# Antibody mutations against a Cytophagales DUF3467 protein

The antibody covers a mostly helical surface of a DUF3467 domain-containing protein from Cytophagales. One stretch presents prolines, histidines and acidic side chains, while another brings a tyrosine, lysines and further polar groups. All structures and binding effects here come from computation rather than experiment.

Target: MKVIFKPEGGFGFFPGLNKPLELSCDNLPEPEAHHLQELLNDACFFDLPSQSPESSRGADQKHYTIQVEDNGQAHSVAFSDTDANAALQNLVSYLSKKQQESRSGL

Starting Fv: VH: EVQLVQSGAEVKKPGSSVKVSCKASGYTFTSYEIHWVRQAPGQGLEWIGEINPPTGSTKYNQKFKDRATLTVDKSTSTAYMELSSLRSEDTAVYYCARLDSSESIWAFDVWGQGTLVTVSS VL: DIQMTQSPSSVSASVGDRVTITCKASQSIRNYLAWYQQKPGKSPKLLIYKANTLQSGVPSRFSDSGSGTDFTLTISSLQPEDFATYFCQQSYSWPYTFGGGTKVEIK

Folding the sequences together gives this model.
């Protein structure tokens, strides 16, 4: 399973410093890979509608694109911070922390 | 205020079962895993297993797989551990603990007060 | 299973001393290591997670160094409230495992 996480916009956003996070579950510790799968299952991620980004173009509004590739299935969801339910918020929180860790490792 | 409050001490006979409760408050119960850890008197800590409250998914230490059952009741924010076929070596303090994987901490940041289970004939 | 070996099993030290406790994993756990303090009759308290990050409210005299297999907890200036047993724990692989503990006694 491969996950791509793209946060954009919002307070403090700097385009040149905000590269997408790319995770392969094959490279994660077993409990962490399981946790990511559980976050996706709780969000019912593959059942979520893809979201049109045109109505959410405000520079101050935080937006997320999450792309998941799993066993030949691929799905992409785009949403704003204010549209995220609790399950999506938990997924974003995890991915945001992984992105911060990746940057600090540099 | 984040808390995990466990049920009271229990005295059990060999061959019986015990069910320990762990009530969570002060946080979103479905955002954190609940883990169970035990400590025999004067001994170290031993991980029993984990449960993920939103999905009910569990993982067990193989040592306990055939005897331990972890469950949750989301409506009461309560986790349960049941241990069957009790033996004298199961005498220990049993802790529930919250694991914070959503903030990438991967550690037990909040612990219950512990429940002493004594198994004696 | 990943074995976590702590040393020493106990240490006696004076207030103000620098105390070091080592934890060795039987295979790489990268930085998925936590340290806990446990006082008699109490539940464990998280001190450090991810091998180098201090939990909120923990005094700065506590620190950790290491990655992979070898980790060291340091108390830079021992205080009377620091007498306790300390445990390391790995969260890299199931089952999660703990070190055997190190009892710190203050003379």
């Amino acid at each position: 399973m491969k996950v791509i996480f793209k946060p954009e916009g919002g307070f403090g956003f700097f385009p040149g410093l905000n590269k997408p996070l790319e995770l392969s579950c094959d490279n994660l510790p077993e409990p962490e890979a399981h946790h990511l799968q559980e976050l996706l299952n709780d969000a019912c991620f593959f059942d979520l509608p893809s979201q049109s980004p045109e109505s959410s173009r405000g520079a101050d509004q935080k937006h997320y694109t999450i792309q998941v590739e799993d066993n030949g299935q691929a799905h992409s969801v785009a949403f704003s911070d204010t549209d995220a339910n609790a399950a999506l918020q938990n997924l974003v929180s995890y991915l945001s922390k992984k992105q911060q860790e990746s940057r600090s490792g540099l | 205020e984040v808390q995990l409050v466990q049920s009271g001490a229990e005295v059990k006979k060999p061959g019986s079962s015990v069910k320990v409760s762990c009530k969570a408050s002060g946080y979103t119960f479905t955002s954190y895993e609940i883990h169970w850890v035990r400590q025999a008197p004067g001994q170290g800590l031993e991980w029993i297993g984990e449960i993920n409250p939103p999905t009910g998914s569990t993982k067990y230490n193989q040592k306990f797989k055939d005897r331990a059952t972890l469950t949750v009741d989301k409506s009461t924010s309560t986790a349960y551990m049941e241990l069957s076929s009790l033996r004298s070596e199961d005498t220990a303090v049993y802790y529930c603990a919250r694991l914070d994987s959503s903030e990438s901490i991967w550690a037990f940041d909040v612990w219950g007060q512990g429940t002493l289970v004594t198994v004696s004939s | 299973d990943i074995q976590m070996t702590q040393s020493p099993s106990s240490v006696s030290a004076s207030v103000g001393d620098r105390v070091t406790i080592t934890c060795k994993a039987s295979q790489s756990i990268r930085n998925y290591l936590a340290w806990y303090q446990q006082k008699p009759g109490k539940s464990p308290k998280l001190l450090i997670y991810k091998a180098n990050t201090l939990q909120s409210g923990v005094p700065s005299r506590f620190s950790d160094s290491g990655s992979g297999t070898d980790f060291t907890l340091t108390i830079s200036s021992l205080q009377p409230e620091d007498f306790a047993t300390y445990f390391c724990q790995q969260s890299y692989s199931w089952p999660y495992t703990f070190g055997g503990g190190t009892k710190v006694e203050i003379k």

H: and L: mark the antibody's heavy and light chains, and unprefixed residues belong to the target. Numbering is sequential along each chain. Each mutant is compared with its parent, the best design so far, and replaces it only after a predicted gain.

## H:Ser104 to Leu

In CDR-H3, H:Ser104 hydrogen-bonds to Glu101. The mutation gives a predicted gain and is kept. Leucine lies against Tyr94, Lys97, Lys98 and Glu101. Covering the ring and the hydrocarbon stems of these charged residues probably outweighs the lost bond.

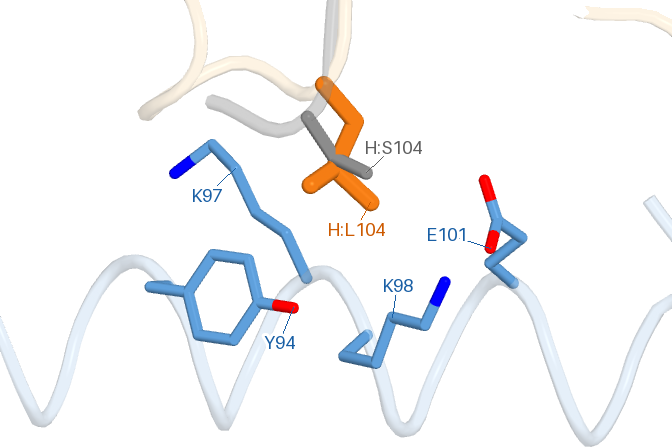
H:Ser104 to Leu, with the old side chain gray, the new one orange, and target Tyr94, Lys97, Lys98 and Glu101 blue. In every panel, a dashed line is a polar contact in that particular model; the text follows the consensus of the predictions, so the two can differ.

## H:Ser102 to Tyr

H:Ser102, in the same loop, only grazes His35, Ser93, Tyr94 and Lys97. Predicted binding is about unchanged, so serine stays. The ring reaches His35, Leu39 and Asn90, showing that added contact need not help.

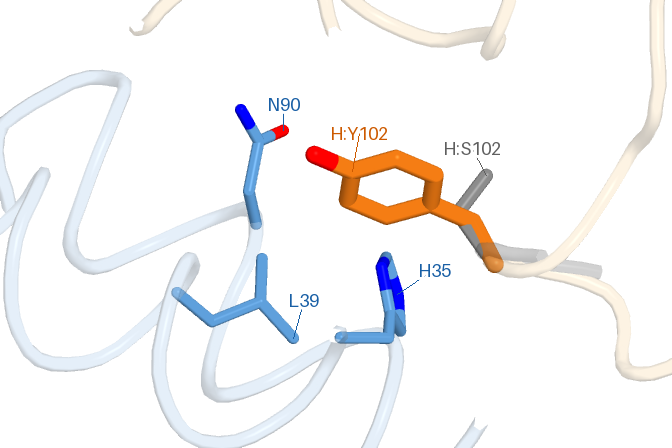
H:Ser102 to Tyr beside His35, Leu39 and Asn90.

## L:Trp94 to Leu

L:Trp94 in CDR-L3 covers Glu30, Pro31 and His34. The predicted loss is large. Leucine still meets Glu30 and Pro31 but misses His34, which also loses its bond to H:Ser57. A broad ring seems necessary to span this patch.

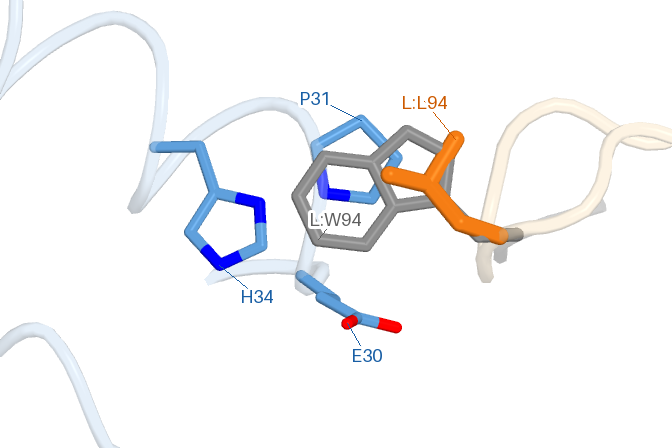
L:Trp94 to Leu beside Glu30, Pro31 and His34.

## H:Leu104 to Asp

The leucine rests on Tyr94, Lys97, Lys98 and Glu101. By the model, this mutant is less likely to bind. Aspartate forms a salt bridge with Lys98, but lost packing and repulsion from Glu32 and Glu101 probably cost more.

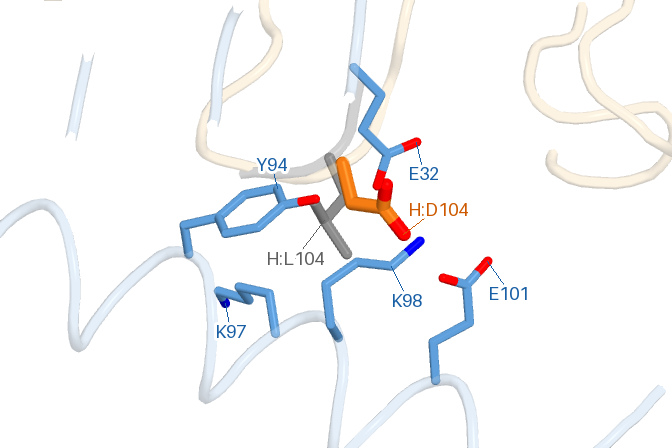
H:Leu104 to Asp among Glu32, Tyr94, Lys97, Lys98 and Glu101.

## L:Ser91 to Asp

L:Ser91 in CDR-L3 just brushes Pro31. The result is a predicted loss. Aspartate scarcely reaches Pro29 and Pro31, while CDR-H2 contacts shift. An unpartnered charge may be costly here, though the contacts give no clear explanation.

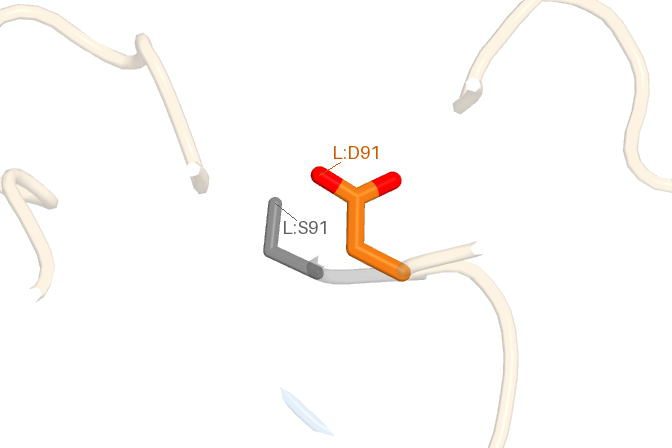
L:Ser91 to Asp, with no target residue close enough to draw.

## H:Glu50 to Tyr, H:Asn52 to Tyr and H:Glu103 to Trp

In CDR-H2, H:Glu50 skims His34 and H:Asn52 hydrogen-bonds to Glu38; in CDR-H3, H:Glu103 forms a salt bridge with Lys97. Predicted binding stays level. H:Tyr50 bonds to His34, H:Tyr52 meets His35 and Glu38, and H:Trp103 leans on Lys97. The new contacts may merely offset the lost polar ones.

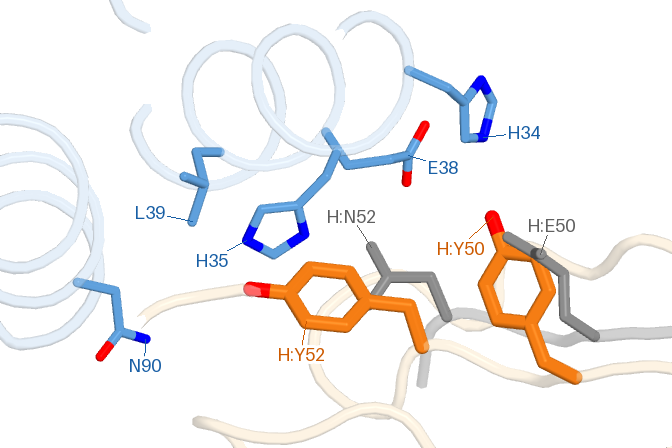
H:Glu50 to Tyr and H:Asn52 to Tyr near His34, His35 and Glu38.

## H:Asn52 to Tyr and H:Ala107 to Glu

H:Asn52 bonds to Glu38, whereas H:Ala107 in CDR-H3 has no lasting target contact. The model finds this mutant more likely to bind, and it becomes the parent. H:Tyr52 settles against His35 and Glu38, and CDR-H1 gains hydrogen bonds to Asn90 and His35. H:Glu107 finds no steady partner on the target, so ring packing is a plausible cause, but the mutations are not tested separately.

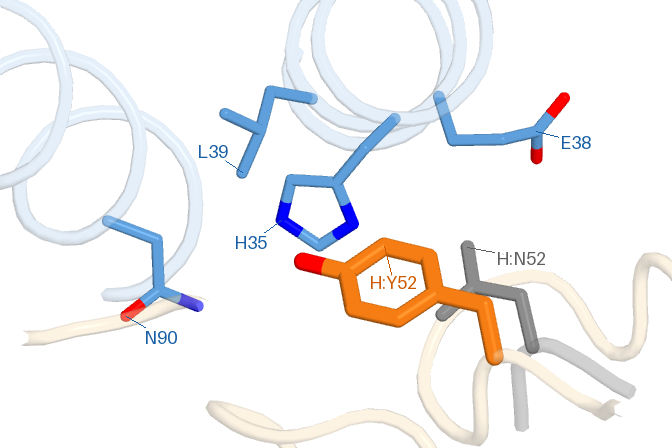
H:Asn52 to Tyr near His35, Glu38, Leu39 and Asn90.

## H:Trp106 to Arg and L:Tyr32 to Arg

H:Trp106 in CDR-H3 contacts Glu32, His35 and Tyr94, and L:Tyr32 in CDR-L1 rests on Pro29. Together the mutations bring a predicted loss. H:Arg106 touches only Pro31. L:Arg32 keeps Pro29 and pairs with Glu32 and Glu101, but approaches the positive Lys98. The salt bridges apparently cannot repay that repulsion and the lost aromatic packing.

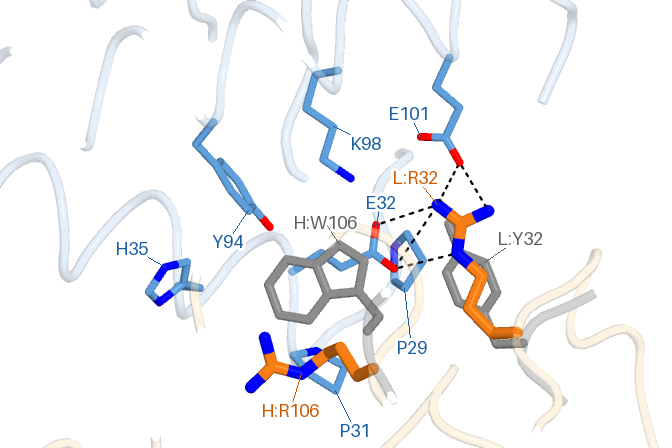
H:Trp106 to Arg and L:Tyr32 to Arg around Pro29, Pro31, Glu32, His35, Lys98 and Glu101.

## H:Leu104 to Phe

Here leucine covers Tyr94, Lys97 and Lys98. The model sees little difference. Phenylalanine also reaches Glu32 and Glu101, suggesting that leucine already supplies the useful packing.

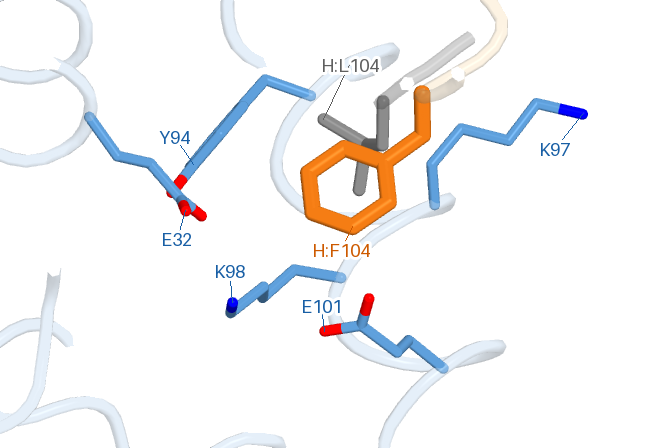
H:Leu104 to Phe among Glu32, Tyr94, Lys97, Lys98 and Glu101.

## H:Ser101 to Thr, H:Ser102 to Tyr and H:Glu107 to Ala

H:Ser101 touches and hydrogen-bonds to His35, H:Ser102 grazes Ser93 and Lys97, and H:Glu107 makes no steady target contact. A predicted gain makes this mutant the parent. Threonine preserves the His35 interactions, tyrosine lies on Asn90 and Ser93 with a backbone hydrogen bond to the latter, and alanine stays out of contact. Extra packing, removal of a charge, or both could be responsible.

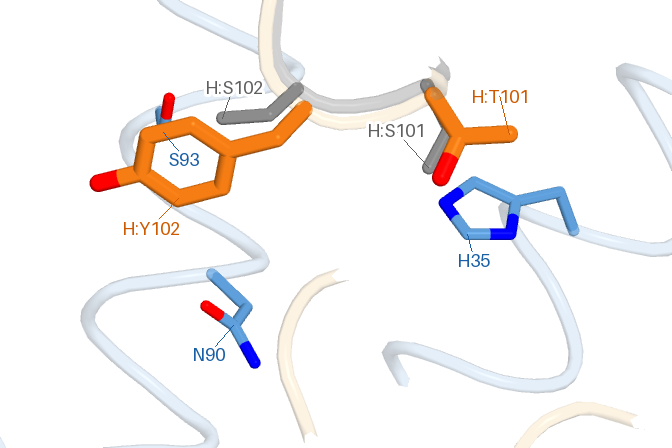
H:Ser101 to Thr and H:Ser102 to Tyr beside His35, Asn90 and Ser93.

## L:Trp94 to Arg

The tryptophan spans Glu30, Pro31 and His34. Arginine makes binding less likely, by the model. It forms a salt bridge with Glu30 and retains Pro31 but, like leucine, misses His34, again pointing to the value of a ring.

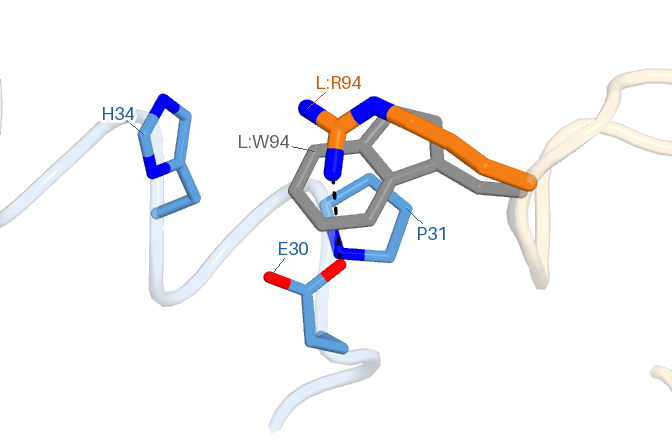
L:Trp94 to Arg beside Glu30, Pro31 and His34.

## H:Leu104 to His and L:Ser93 to Asp

H:Leu104 sits on Tyr94, Lys97 and Lys98, while L:Ser93 in CDR-L3 brushes Pro31. The prediction hardly moves. Histidine keeps Tyr94 and Lys97 and hydrogen-bonds to Glu101; aspartate lands near the similarly charged Glu30. Their effects may be small or may cancel.

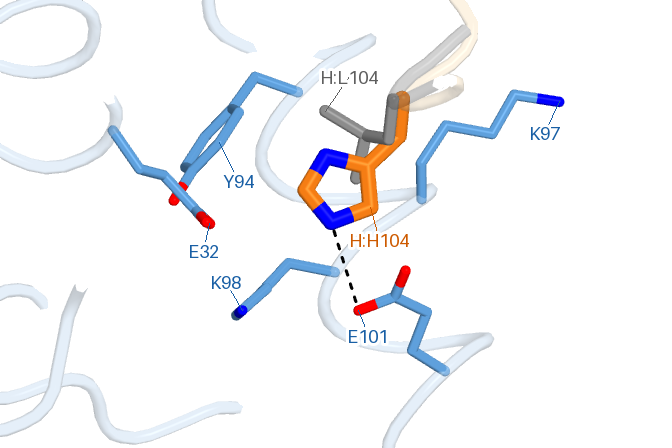
H:Leu104 to His among Glu32, Tyr94, Lys97, Lys98 and Glu101.

## H:Glu33 to Ala and L:Ser93 to Ile

H:Glu33 in CDR-H1 hydrogen-bonds to His35, and L:Ser93 lightly meets Pro31. A large predicted loss follows. Alanine gives up the His35 bond, isoleucine makes only glancing contact, and heavy-chain contacts with Asn90 disappear. A disrupted polar network is a likely cause, though isoleucine may contribute.

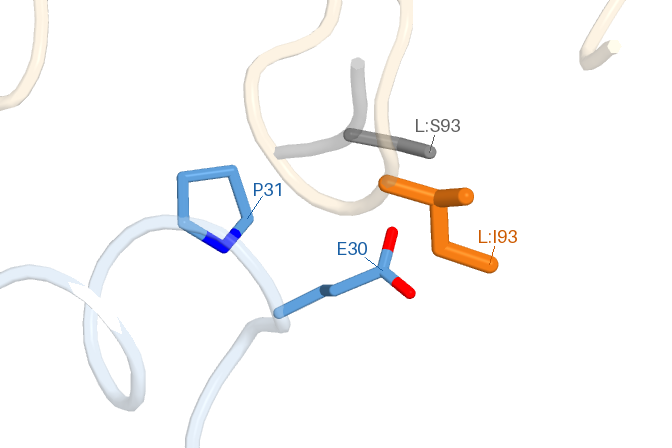
L:Ser93 to Ile beside Glu30 and Pro31.

## H:Glu33 to Gln, H:Leu104 to Tyr and L:Ser93 to Tyr

In the parent, H:Glu33 bonds to His35, H:Leu104 covers Tyr94, Lys97 and Lys98, and L:Ser93 skims Pro31. This mutant is about as likely to bind, by the model. Glutamine bonds to His35 and Glu38, H:Tyr104 adds bonds to Glu32 and Lys98, and L:Tyr93 stays peripheral. Hydrogen bonding may therefore matter more than charge at H:33.

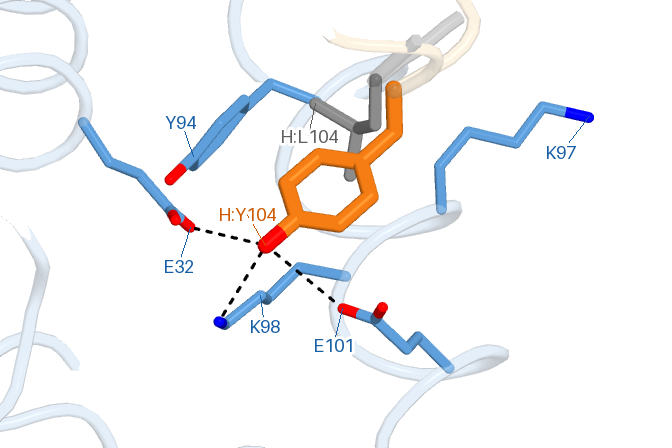
H:Leu104 to Tyr among Glu32, Tyr94, Lys97, Lys98 and Glu101.

## H:Glu50 to Ser and H:Thr101 to Tyr

H:Glu50 scarcely reaches His34, while H:Thr101 touches and hydrogen-bonds to His35. The model predicts a large loss. Serine has no steady target contact, and tyrosine meets His35 without the bond. The ring may be too bulky here, although the loss could involve either mutation.

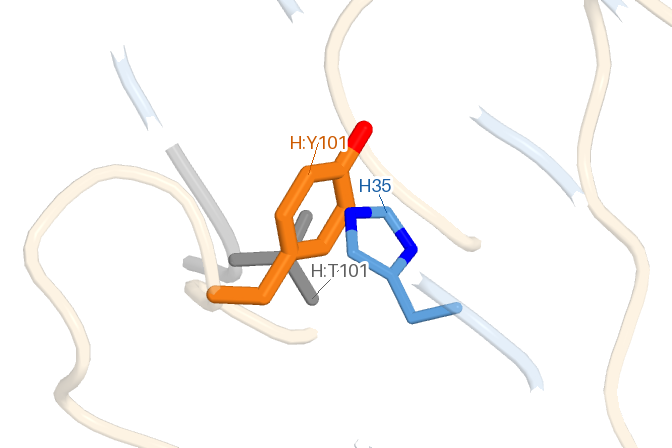
H:Thr101 to Tyr beside His35.

## H:Ser31 to Gln

H:Ser31 in CDR-H1 hydrogen-bonds to Asn90. Predicted binding holds steady. Glutamine makes the same bond, which probably explains the tolerance despite shifts in neighbouring contacts.

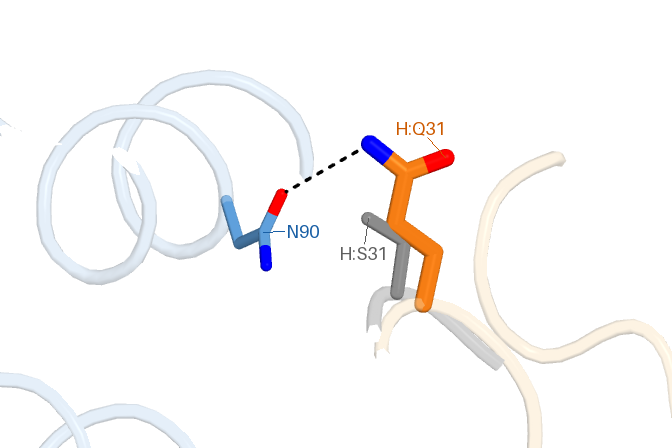
H:Ser31 to Gln beside Asn90.

## H:Tyr102 to Ser

H:Tyr102 lies against Asn90 and Ser93. Reverting it is about neutral in the model, so tyrosine stays. Serine only grazes Ser93 and Lys97, suggesting that the ring alone does not explain the earlier predicted gain.

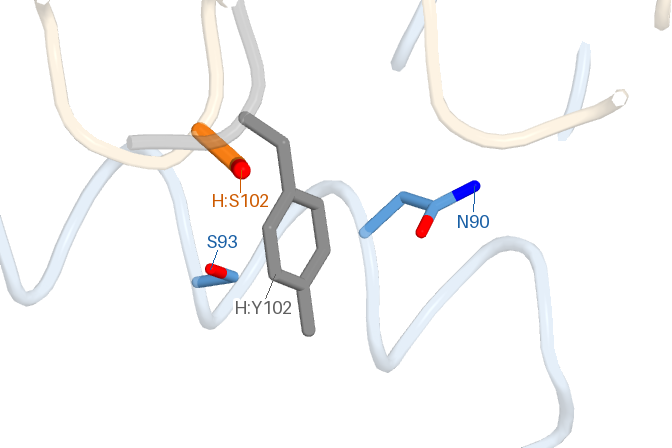
H:Tyr102 to Ser beside Asn90 and Ser93.

## H:Thr101 to Ser, L:Arg30 to Glu and L:Trp94 to Tyr

H:Thr101 bonds to His35, L:Arg30 in CDR-L1 bonds to the Asn27 backbone, and L:Trp94 covers Glu30, Pro31 and His34. No clear gain or loss is predicted. L:Glu30 loses contact, but serine keeps the His35 bond and tyrosine spans the tryptophan's patch. Another aromatic ring thus appears able to serve at L:94.

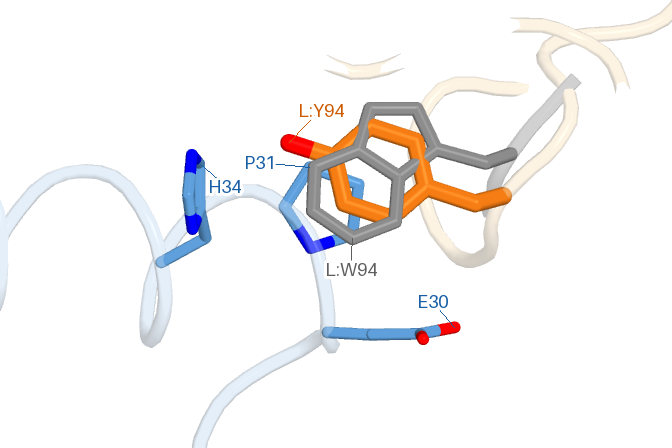
L:Trp94 to Tyr beside Glu30, Pro31 and His34.

## The best design and what the target wants

The best design carries H:Asn52 to Tyr, H:Ser101 to Thr, H:Ser102 to Tyr and H:Ser104 to Leu. It shows a large predicted gain over the start, and its interface is modelled with confidence.

Sequence: VH: EVQLVQSGAEVKKPGSSVKVSCKASGYTFTSYEIHWVRQAPGQGLEWIGEIYPPTGSTKYNQKFKDRATLTVDKSTSTAYMELSSLRSEDTAVYYCARLDTYELIWAFDVWGQGTLVTVSS VL: DIQMTQSPSSVSASVGDRVTITCKASQSIRNYLAWYQQKPGKSPKLLIYKANTLQSGVPSRFSDSGSGTDFTLTISSLQPEDFATYFCQQSYSWPYTFGGGTKVEIK

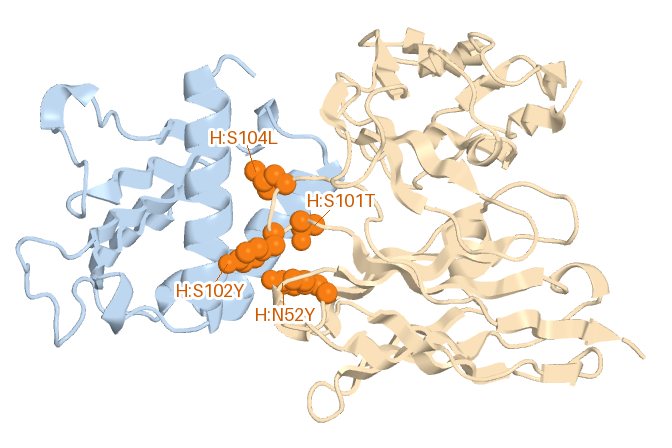
The whole complex, with the target pale blue, the antibody pale orange, and side chains that differ from the start as orange spheres.

The predictions favor leucine or an aromatic side chain at H:104, covering Tyr94 and the neighbouring lysines, and an aromatic ring at L:94 that reaches from Glu30 and Pro31 to His34. Both preferences have support from single mutations.

With less certainty, because the mutations come in groups, they favor surrounding His35 with a small hydroxyl residue at H:101, a hydrogen-bonding glutamate or glutamine at H:33, tyrosine at H:52 and tryptophan at H:106, while keeping L:Tyr32 on Pro29. H:31 and H:102 are more permissive.

The predictions disfavor aspartate at H:104 or L:91, probably bulk at H:101, and exchanging the tested interface aromatics for arginine. Although this surface is rich in charge, a new salt bridge appears to be a poor trade for well-placed packing.